# A nanobody against a RelE/ParE family toxin

The target was a bacterial toxin of the RelE/ParE family, from a type II toxin-antitoxin system. The nanobody's site comprised the toxin's N-terminal strand and the helical surface beside it, where hydrophobic side chains lay among charged ones.

Toxin sequence: MIKLRWTTQAVDDLEAIRSFIGNDSVAYADLVVARLLEAVKRLEHFPRSGRTVPELSDPQLREIIESPYRIVYRVRNETVEILTVFRASRLMPSVLGD

Starting nanobody sequence: QVQLVESGGGVVQPGRSLRLSCAASGFSVMLYNVGWYRQAPGKQRELVASINQGDSNIYYADSVKGRFTISRDNSKNTMYLQMNSLKPEDTAVYYCAKEPSEGGLDSADVWGQGTQVTVSS

The two are predicted to dock like this:
Amino acid sequence: MIKLRWTTQAVDDLEAIRSFIGNDSVAYADLVVARLLEAVKRLEHFPRSGRTVPELSDPQLREIIESPYRIVYRVRNETVEILTVFRASRLMPSVLGD
Amino acid sequence: QVQLVESGGGVVQPGRSLRLSCAASGFSVMLYNVGWYRQAPGKQRELVASINQGDSNIYYADSVKGRFTISRDNSKNTMYLQMNSLKPEDTAVYYCAKEPSEGGLDSADVWGQGTQVTVSS
């Protein structure tokens, strides 16, 4: 069975998303974060269902889209690691390119 | 500052119910694995119930299955343990705890102060 893990960066991204939306609506912020958490559960069964990340040359990096967010992940050692979550209109976070 | 504060403990008769609350500050409970542990006198601390981030998995110790229910209320940033059909062997100090987002899996990094639950006739 594939284990699913949220990296520290990805959790920080979710905290930031929750905080940003929560300035206008805490209830909506919680709904959005819950949808992001739910969206990755399929990766436990279908770890390669996401597409490769088009702006990066690493074929092990994949993404799923939960509009307007991109969820970038990697499969290794029987683990799906959620690496970052960000709005699709923003540039890919440098933490992946470092 | 990351902090967990338990409440709701007390002295009750066997067969009665208690609800423990764990208020969190400094982090969002929905984003972490969180759980309840207990330590009876002379025993090691044991995991009683846990709930993974995003409610993806809920664990109960065999000794409490069917009697205890873990939950969380994200709008109040609070985790709960509903304890029904309490038995004398449930007597312990109950702690809520948070696991880190990565690294030491199944190990808590932040603990509350504990709340005493005593079940006696």

All structures and outcomes here were computed, and none was confirmed by experiment. Residues are numbered sequentially along each chain, without an antibody numbering scheme. Each design was made from, and compared with, the best one so far, called the reference.

In the starting model, nanobody CDR1 lay across the toxin's helices, with Ser28 at toxin Glu15 and Arg18, and Met30, Leu31 and Tyr32 covering a patch that included toxin Val11, Leu14 and Val33. CDR2 reached toxin Trp6 and Lys41, while CDR3 met toxin Thr7, Thr8 and Val11.

## CDR1 and CDR3 at the polar edges

The first design combined F27S and E102D, and all told it was predicted to bind the toxin more weakly than the start. Nanobody Phe27 had only grazed toxin Glu15, whereas Glu102 had rested against toxin Thr7 and Thr8, hydrogen bonding to the backbone and side chain of the latter. The variant could not be placed reliably, so either the lost aromatic ring or the shortened acid might have been responsible.

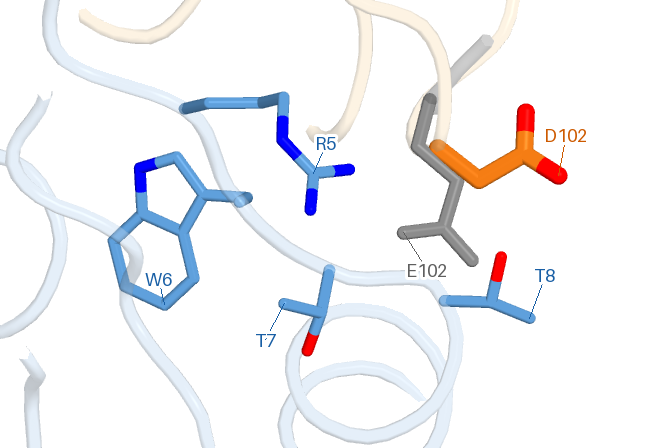
E102D is shown beside toxin Thr7 and Thr8, with the old side chain gray, the new one orange and toxin residues blue. Each close-up shows one of several predicted models, with close polar atoms joined by dashes; the text goes by what most predictions agree on, which may be fewer bonds.

After S28T and S101A, predicted binding was stronger, and this design became the reference. Nanobody Thr28 kept serine's hydrogen bonds to toxin Glu15 and its contact with Arg18. Nanobody Ala101 gave up a hydrogen bond to toxin Thr8 but stayed against Val11, and nanobody Met30 lost touch with toxin Ala34. These changes did not readily explain the gain. Threonine may have stiffened the loop, or alanine may have better suited the nonpolar valine, but neither mutation was tested alone.

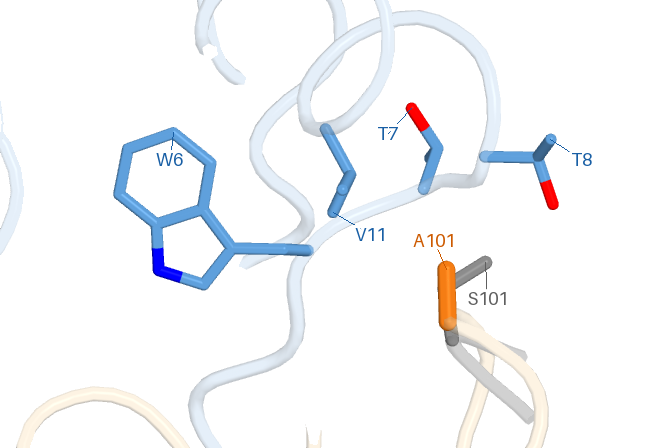
S101A is shown with toxin Thr8 and Val11.

## The helical face and the end of the strand

For the L31F, Y32R and G54E design, the computed strength of binding shrank sharply. In the reference, nanobody Leu31 nestled among toxin Val11, Leu14, Glu15 and Val33, Tyr32 leaned on toxin Val11, and Gly54 skirted toxin Leu37 and Lys41. No dependable pose emerged for the variant. A rigid ring could have crowded the leucine's site, and the new charges may have been costly beside hydrophobic surface.

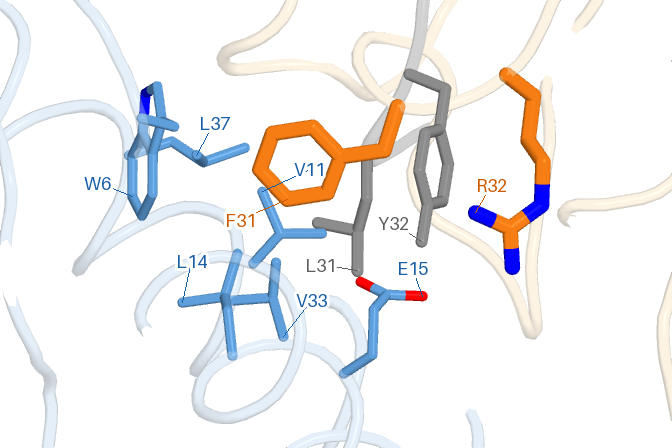
L31F and Y32R are shown with toxin Val11, Leu14, Glu15 and Val33.

E102D then returned on its own, and overall it was predicted to bind about as well as the reference, so it was not carried forward. Nanobody Asp102 lost glutamate's packing against toxin Thr7 and Thr8 and its bond to the Thr8 backbone. It still hydrogen bonded to Thr8, however, and its own backbone bonded to toxin Arg5, apparently an even trade. This cast suspicion on F27S in the first design, although the backgrounds differed.

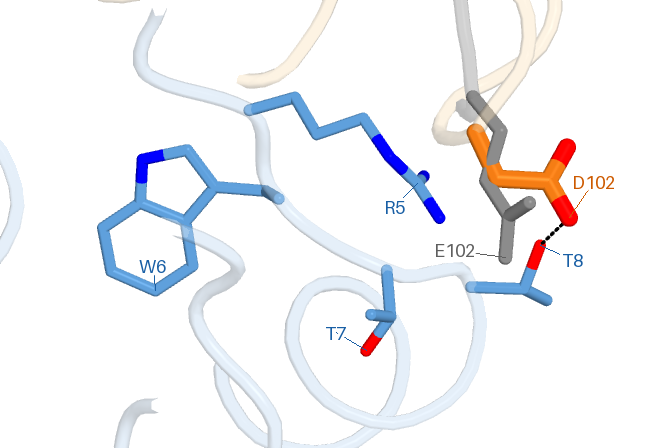
E102D is shown along toxin Arg5, Trp6, Thr7 and Thr8.

Modelled binding after E102M was weaker. Methionine has roughly glutamate's reach but lacks the carboxylate that can accept hydrogen bonds from toxin Thr8. Its own contacts were uncertain, but with aspartate tolerated, the result suggested that polar chemistry mattered more than length at nanobody position 102.

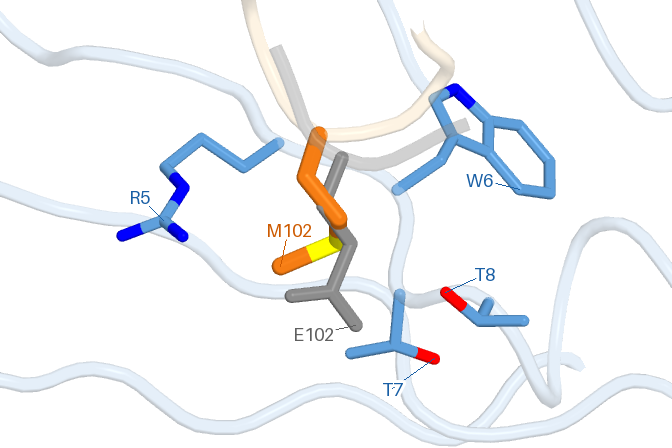
E102M is shown near toxin Thr7 and Thr8.

With L31W, A101Q and E102H together, the expected strength of binding fell steeply. The mutations put a bulky indole where nanobody Leu31 had fitted against the helices, lengthened the small residue facing toxin Val11, and removed the acid bonded to toxin Thr8. Any of these could have hurt, and there was no trustworthy complex to distinguish them.

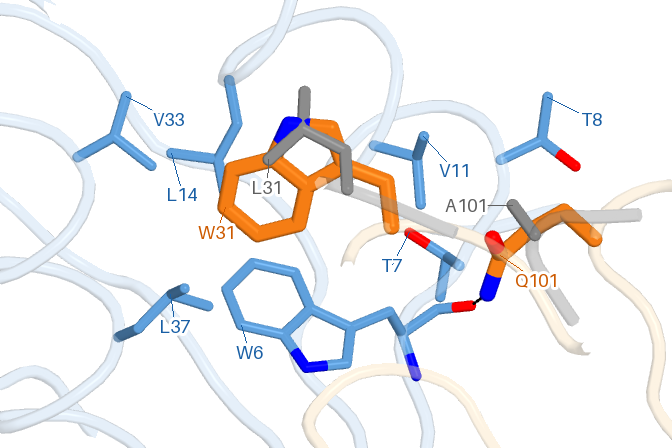
L31W and A101Q are shown with toxin Thr8, Val11, Leu14 and Val33.

All told, the M30H and A101H design was predicted to bind far more weakly. Nanobody Met30 had lain against toxin Asp30 and Val33, and Ala101 against toxin Val11. The histidines could not be located with confidence. A polar ring was plausibly a poor substitute for either a pliable hydrophobic chain or a methyl group.

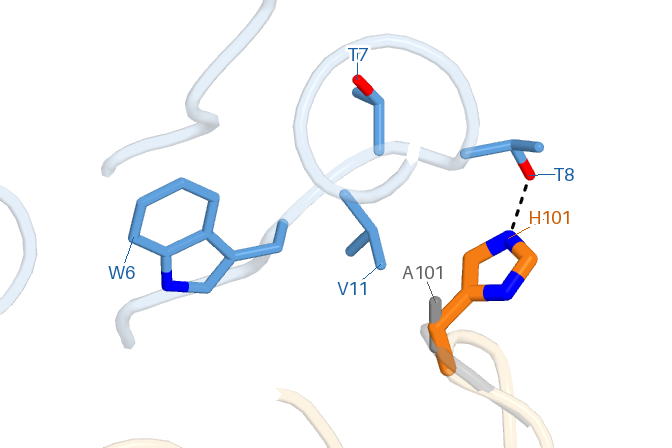
A101H is shown beside toxin Thr8 and Val11.

Binding after L31F, G54D and E102L was computed to be much weaker. Leucine could not reproduce the side-chain hydrogen bonds from nanobody Glu102 to toxin Thr8, echoing the methionine result. The design also enlarged nanobody Leu31 and replaced the flexible Gly54 near toxin Leu37. With its pose unresolved, the blame could not be divided.

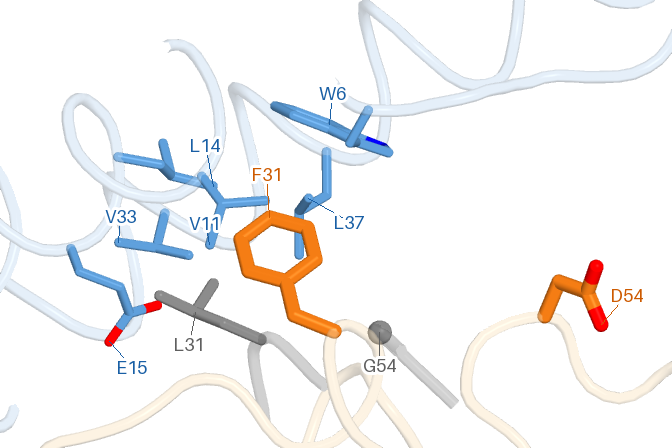
L31F and G54D are shown with toxin Trp6, Leu14, Val33 and Leu37.

## CDR1 and its neighbors against the helices

For the L31R and G54L design, the predicted strength of binding dropped. Arginine brought a charge to the nanobody position that had covered toxin Val11, Leu14 and Val33. Toxin Glu15 was a conceivable partner, but no reliable model supported a salt bridge. Burying that charge may have been unfavorable, as may adding bulk at nanobody Gly54.

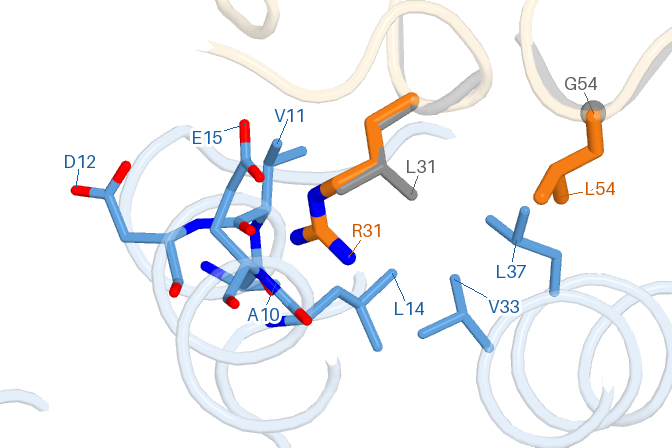
L31R and G54L are shown with the variant laid onto the earlier design's pose, near toxin Val11, Leu14, Glu15 and Leu37.

Taken together, F27Y, L31D and A101V gave a design expected to bind far more weakly. Its placement was uncertain, but in the reference geometry nanobody Asp31 would have faced hydrophobic residues and the like charge of toxin Glu15. That seemed a likely liability, although the added hydroxyl at nanobody position 27 or the branched valine against toxin Val11 could have contributed.

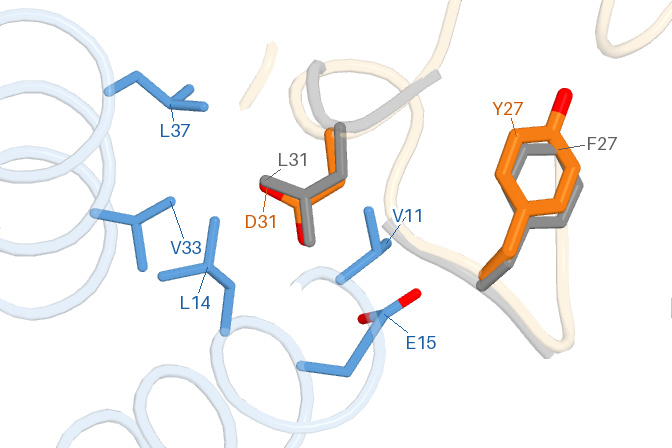
L31D and F27Y are shown with the variant superimposed on the earlier design's pose, beside toxin Val11, Leu14, Glu15 and Val33.

Predicted binding after T28Y alone was weaker. Nanobody Thr28 had held toxin Glu15 through both backbone and side chain while touching Arg18, and the tyrosine variant found no convincing arrangement. Serine and threonine both carry a hydroxyl close to the backbone, whereas tyrosine's probably lay too far out to serve the same purpose.

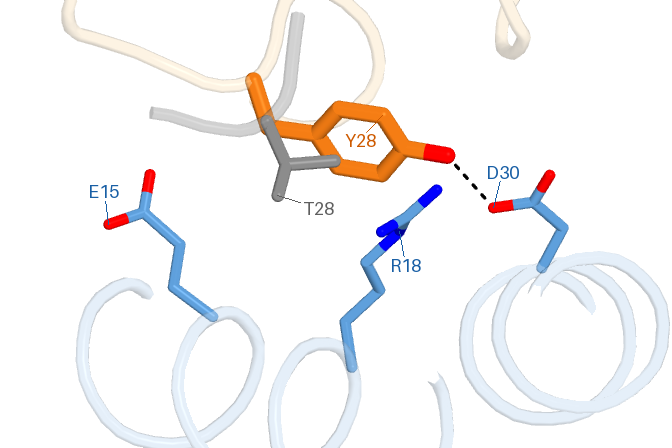
T28Y is shown with toxin Glu15, Arg18 and Asp30.

For the M30R and L31R design, modelled binding strength fell a long way. Toxin Asp30 and Glu15 offered nearby negative charges, yet no well-defined complex resulted. The original nanobody methionine and leucine had both contacted toxin Val33, and covering that hydrophobic surface appeared to matter more than matching the acids at its rim.

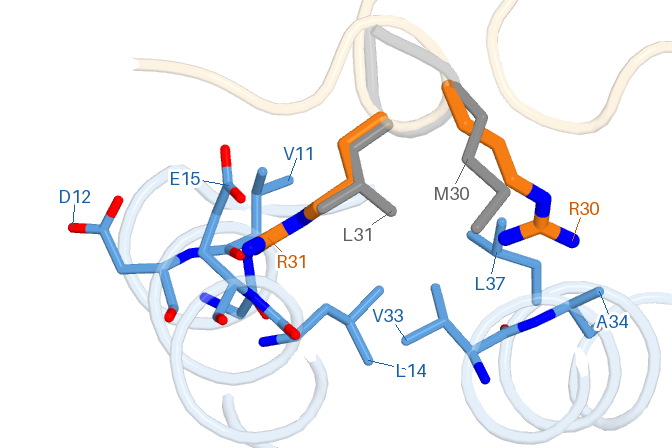
L31R and M30R are shown with the variant overlaid on the earlier design's pose, near toxin Leu14, Glu15, Val33 and Ala34.

## CDR2 and CDR3 around toxin Trp6

All told, the Q53I design was predicted to bind more strongly, and it became the reference, retaining S28T and S101A. Nanobody Gln53 had hydrogen bonded to toxin Trp6 at the start, but in the outgoing reference it simply lay against Trp6 and Leu37. Isoleucine kept those same partners, so the gain probably came from giving them a hydrocarbon neighbor in place of a polar amide. It came despite nanobody Leu31 losing contact with toxin Val11.

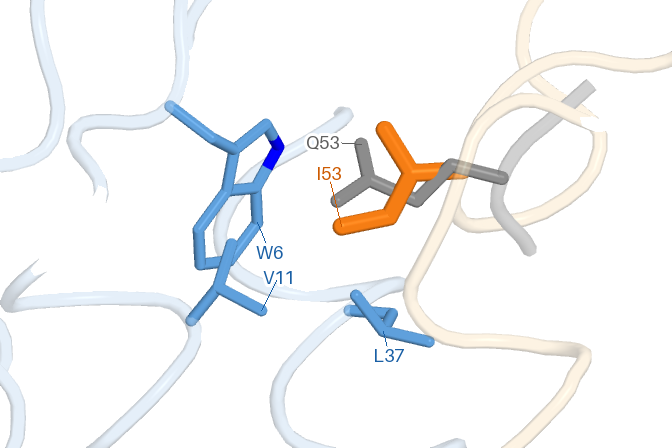
Q53I is shown with toxin Trp6, Val11 and Leu37.

Computed binding after E102D, G103T and G104D was stronger, and all three mutations passed into the new reference. By this stage nanobody Glu102 had a salt bridge to toxin Arg5, which Asp102 kept while letting go of toxin Thr7 and Thr8. Neither glycine had made a lasting contact. Now nanobody Thr103 lay against toxin Trp6 and hydrogen bonded to its backbone through both main chain and side chain, while Asp104 packed alongside toxin Arg5 and formed a salt bridge with it.

CDR3 had thus shifted its grip along the strand. Since E102D alone had been about neutral in an earlier background, the glycine replacements were the likelier source of the gain, but neither was isolated and the three may have cooperated.

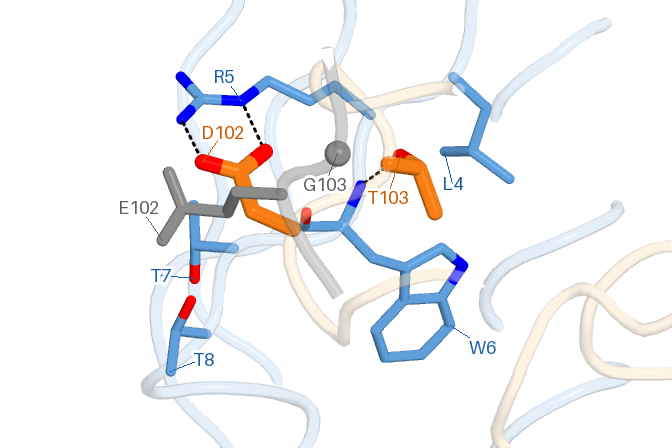
E102D and G103T are shown along toxin residues Leu4 to Thr8.

## The helical patch and the CDR3 loop

For the M30W and A101H design, the predicted strength of binding shrank greatly. Nanobody Trp30 touched toxin Asp30, Val33 and Leu37, just as methionine had. Nanobody His101 stayed on toxin Val11 but exchanged Thr8 for Trp6. Elsewhere, nanobody Leu31 came away from toxin Val33 and Leu37, and Thr103 lost its main-chain pairing with toxin Trp6, although Asp102 picked up contacts with toxin Thr7 and Thr8. One or both larger rings seemed to have been accommodated at their neighbors' expense.

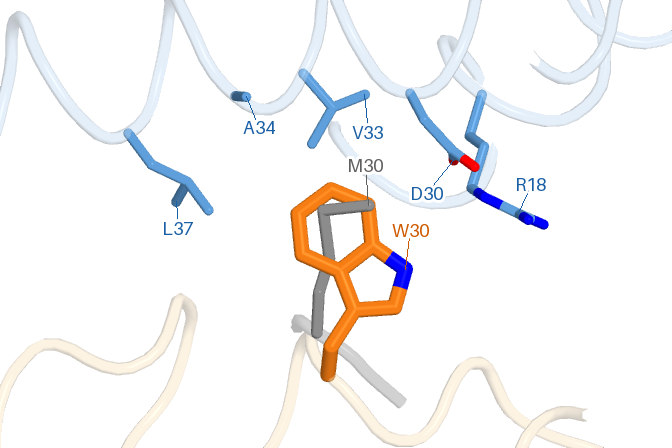
M30W is shown with toxin Asp30, Val33 and Leu37.

Overall, the P100K design was expected to bind far more weakly, and proline stayed. Neither residue at nanobody position 100 made persistent contact with the toxin. With lysine, however, nanobody Ala101 left toxin Thr8, and Thr103 lost its hydrogen bonds to the backbone of toxin Trp6. Proline's restricted backbone probably held CDR3 in a shape that presented those residues to the toxin.

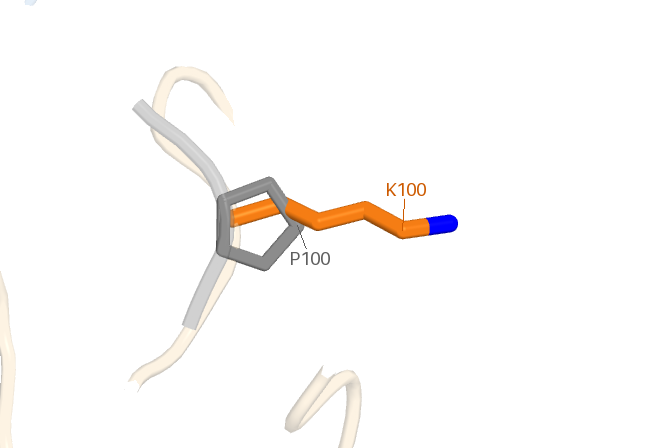
P100K is shown with no toxin residue close enough to be drawn.

## The interface as a whole

The best design carried S28T, Q53I, S101A, E102D, G103T and G104D. It was predicted to bind far more strongly than the start, and its interface was modelled with confidence.

Final nanobody sequence: QVQLVESGGGVVQPGRSLRLSCAASGFTVMLYNVGWYRQAPGKQRELVASINIGDSNIYYADSVKGRFTISRDNSKNTMYLQMNSLKPEDTAVYYCAKEPADTDLDSADVWGQGTQVTVSS

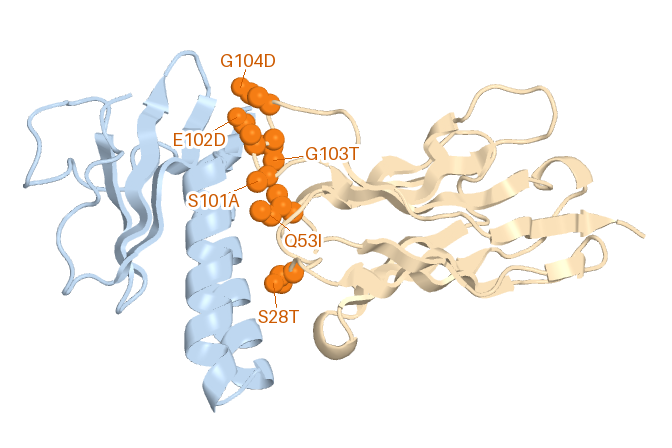
The final complex is shown with the toxin pale blue, the nanobody pale orange and the side chains that differ from the start as orange spheres.

On the helical face, the predictions favored medium-sized hydrophobic side chains: nanobody Met30 and Leu31 over toxin Leu14, Val33 and Leu37, and Ile53 against toxin Trp6 and Leu37. At the rim, they favored a short hydroxyl-bearing residue at nanobody position 28 for toxin Glu15. Nanobody Tyr32 also bonded to that glutamate in the final model while covering toxin Val11.

Along the strand, they favored a CDR3 with proline at 100, a small alanine at 101, threonine at 103 pairing with the backbone of toxin Trp6, and acids at 102 and 104 for toxin Arg5.

Single mutations argued against tyrosine at nanobody position 28, lysine in place of Pro100, and methionine in place of the acid at 102. With less certainty, because the mutations came in groups, the predictions also disfavored charges or rings at 30 and 31, larger side chains at 101, and replacing Gly54.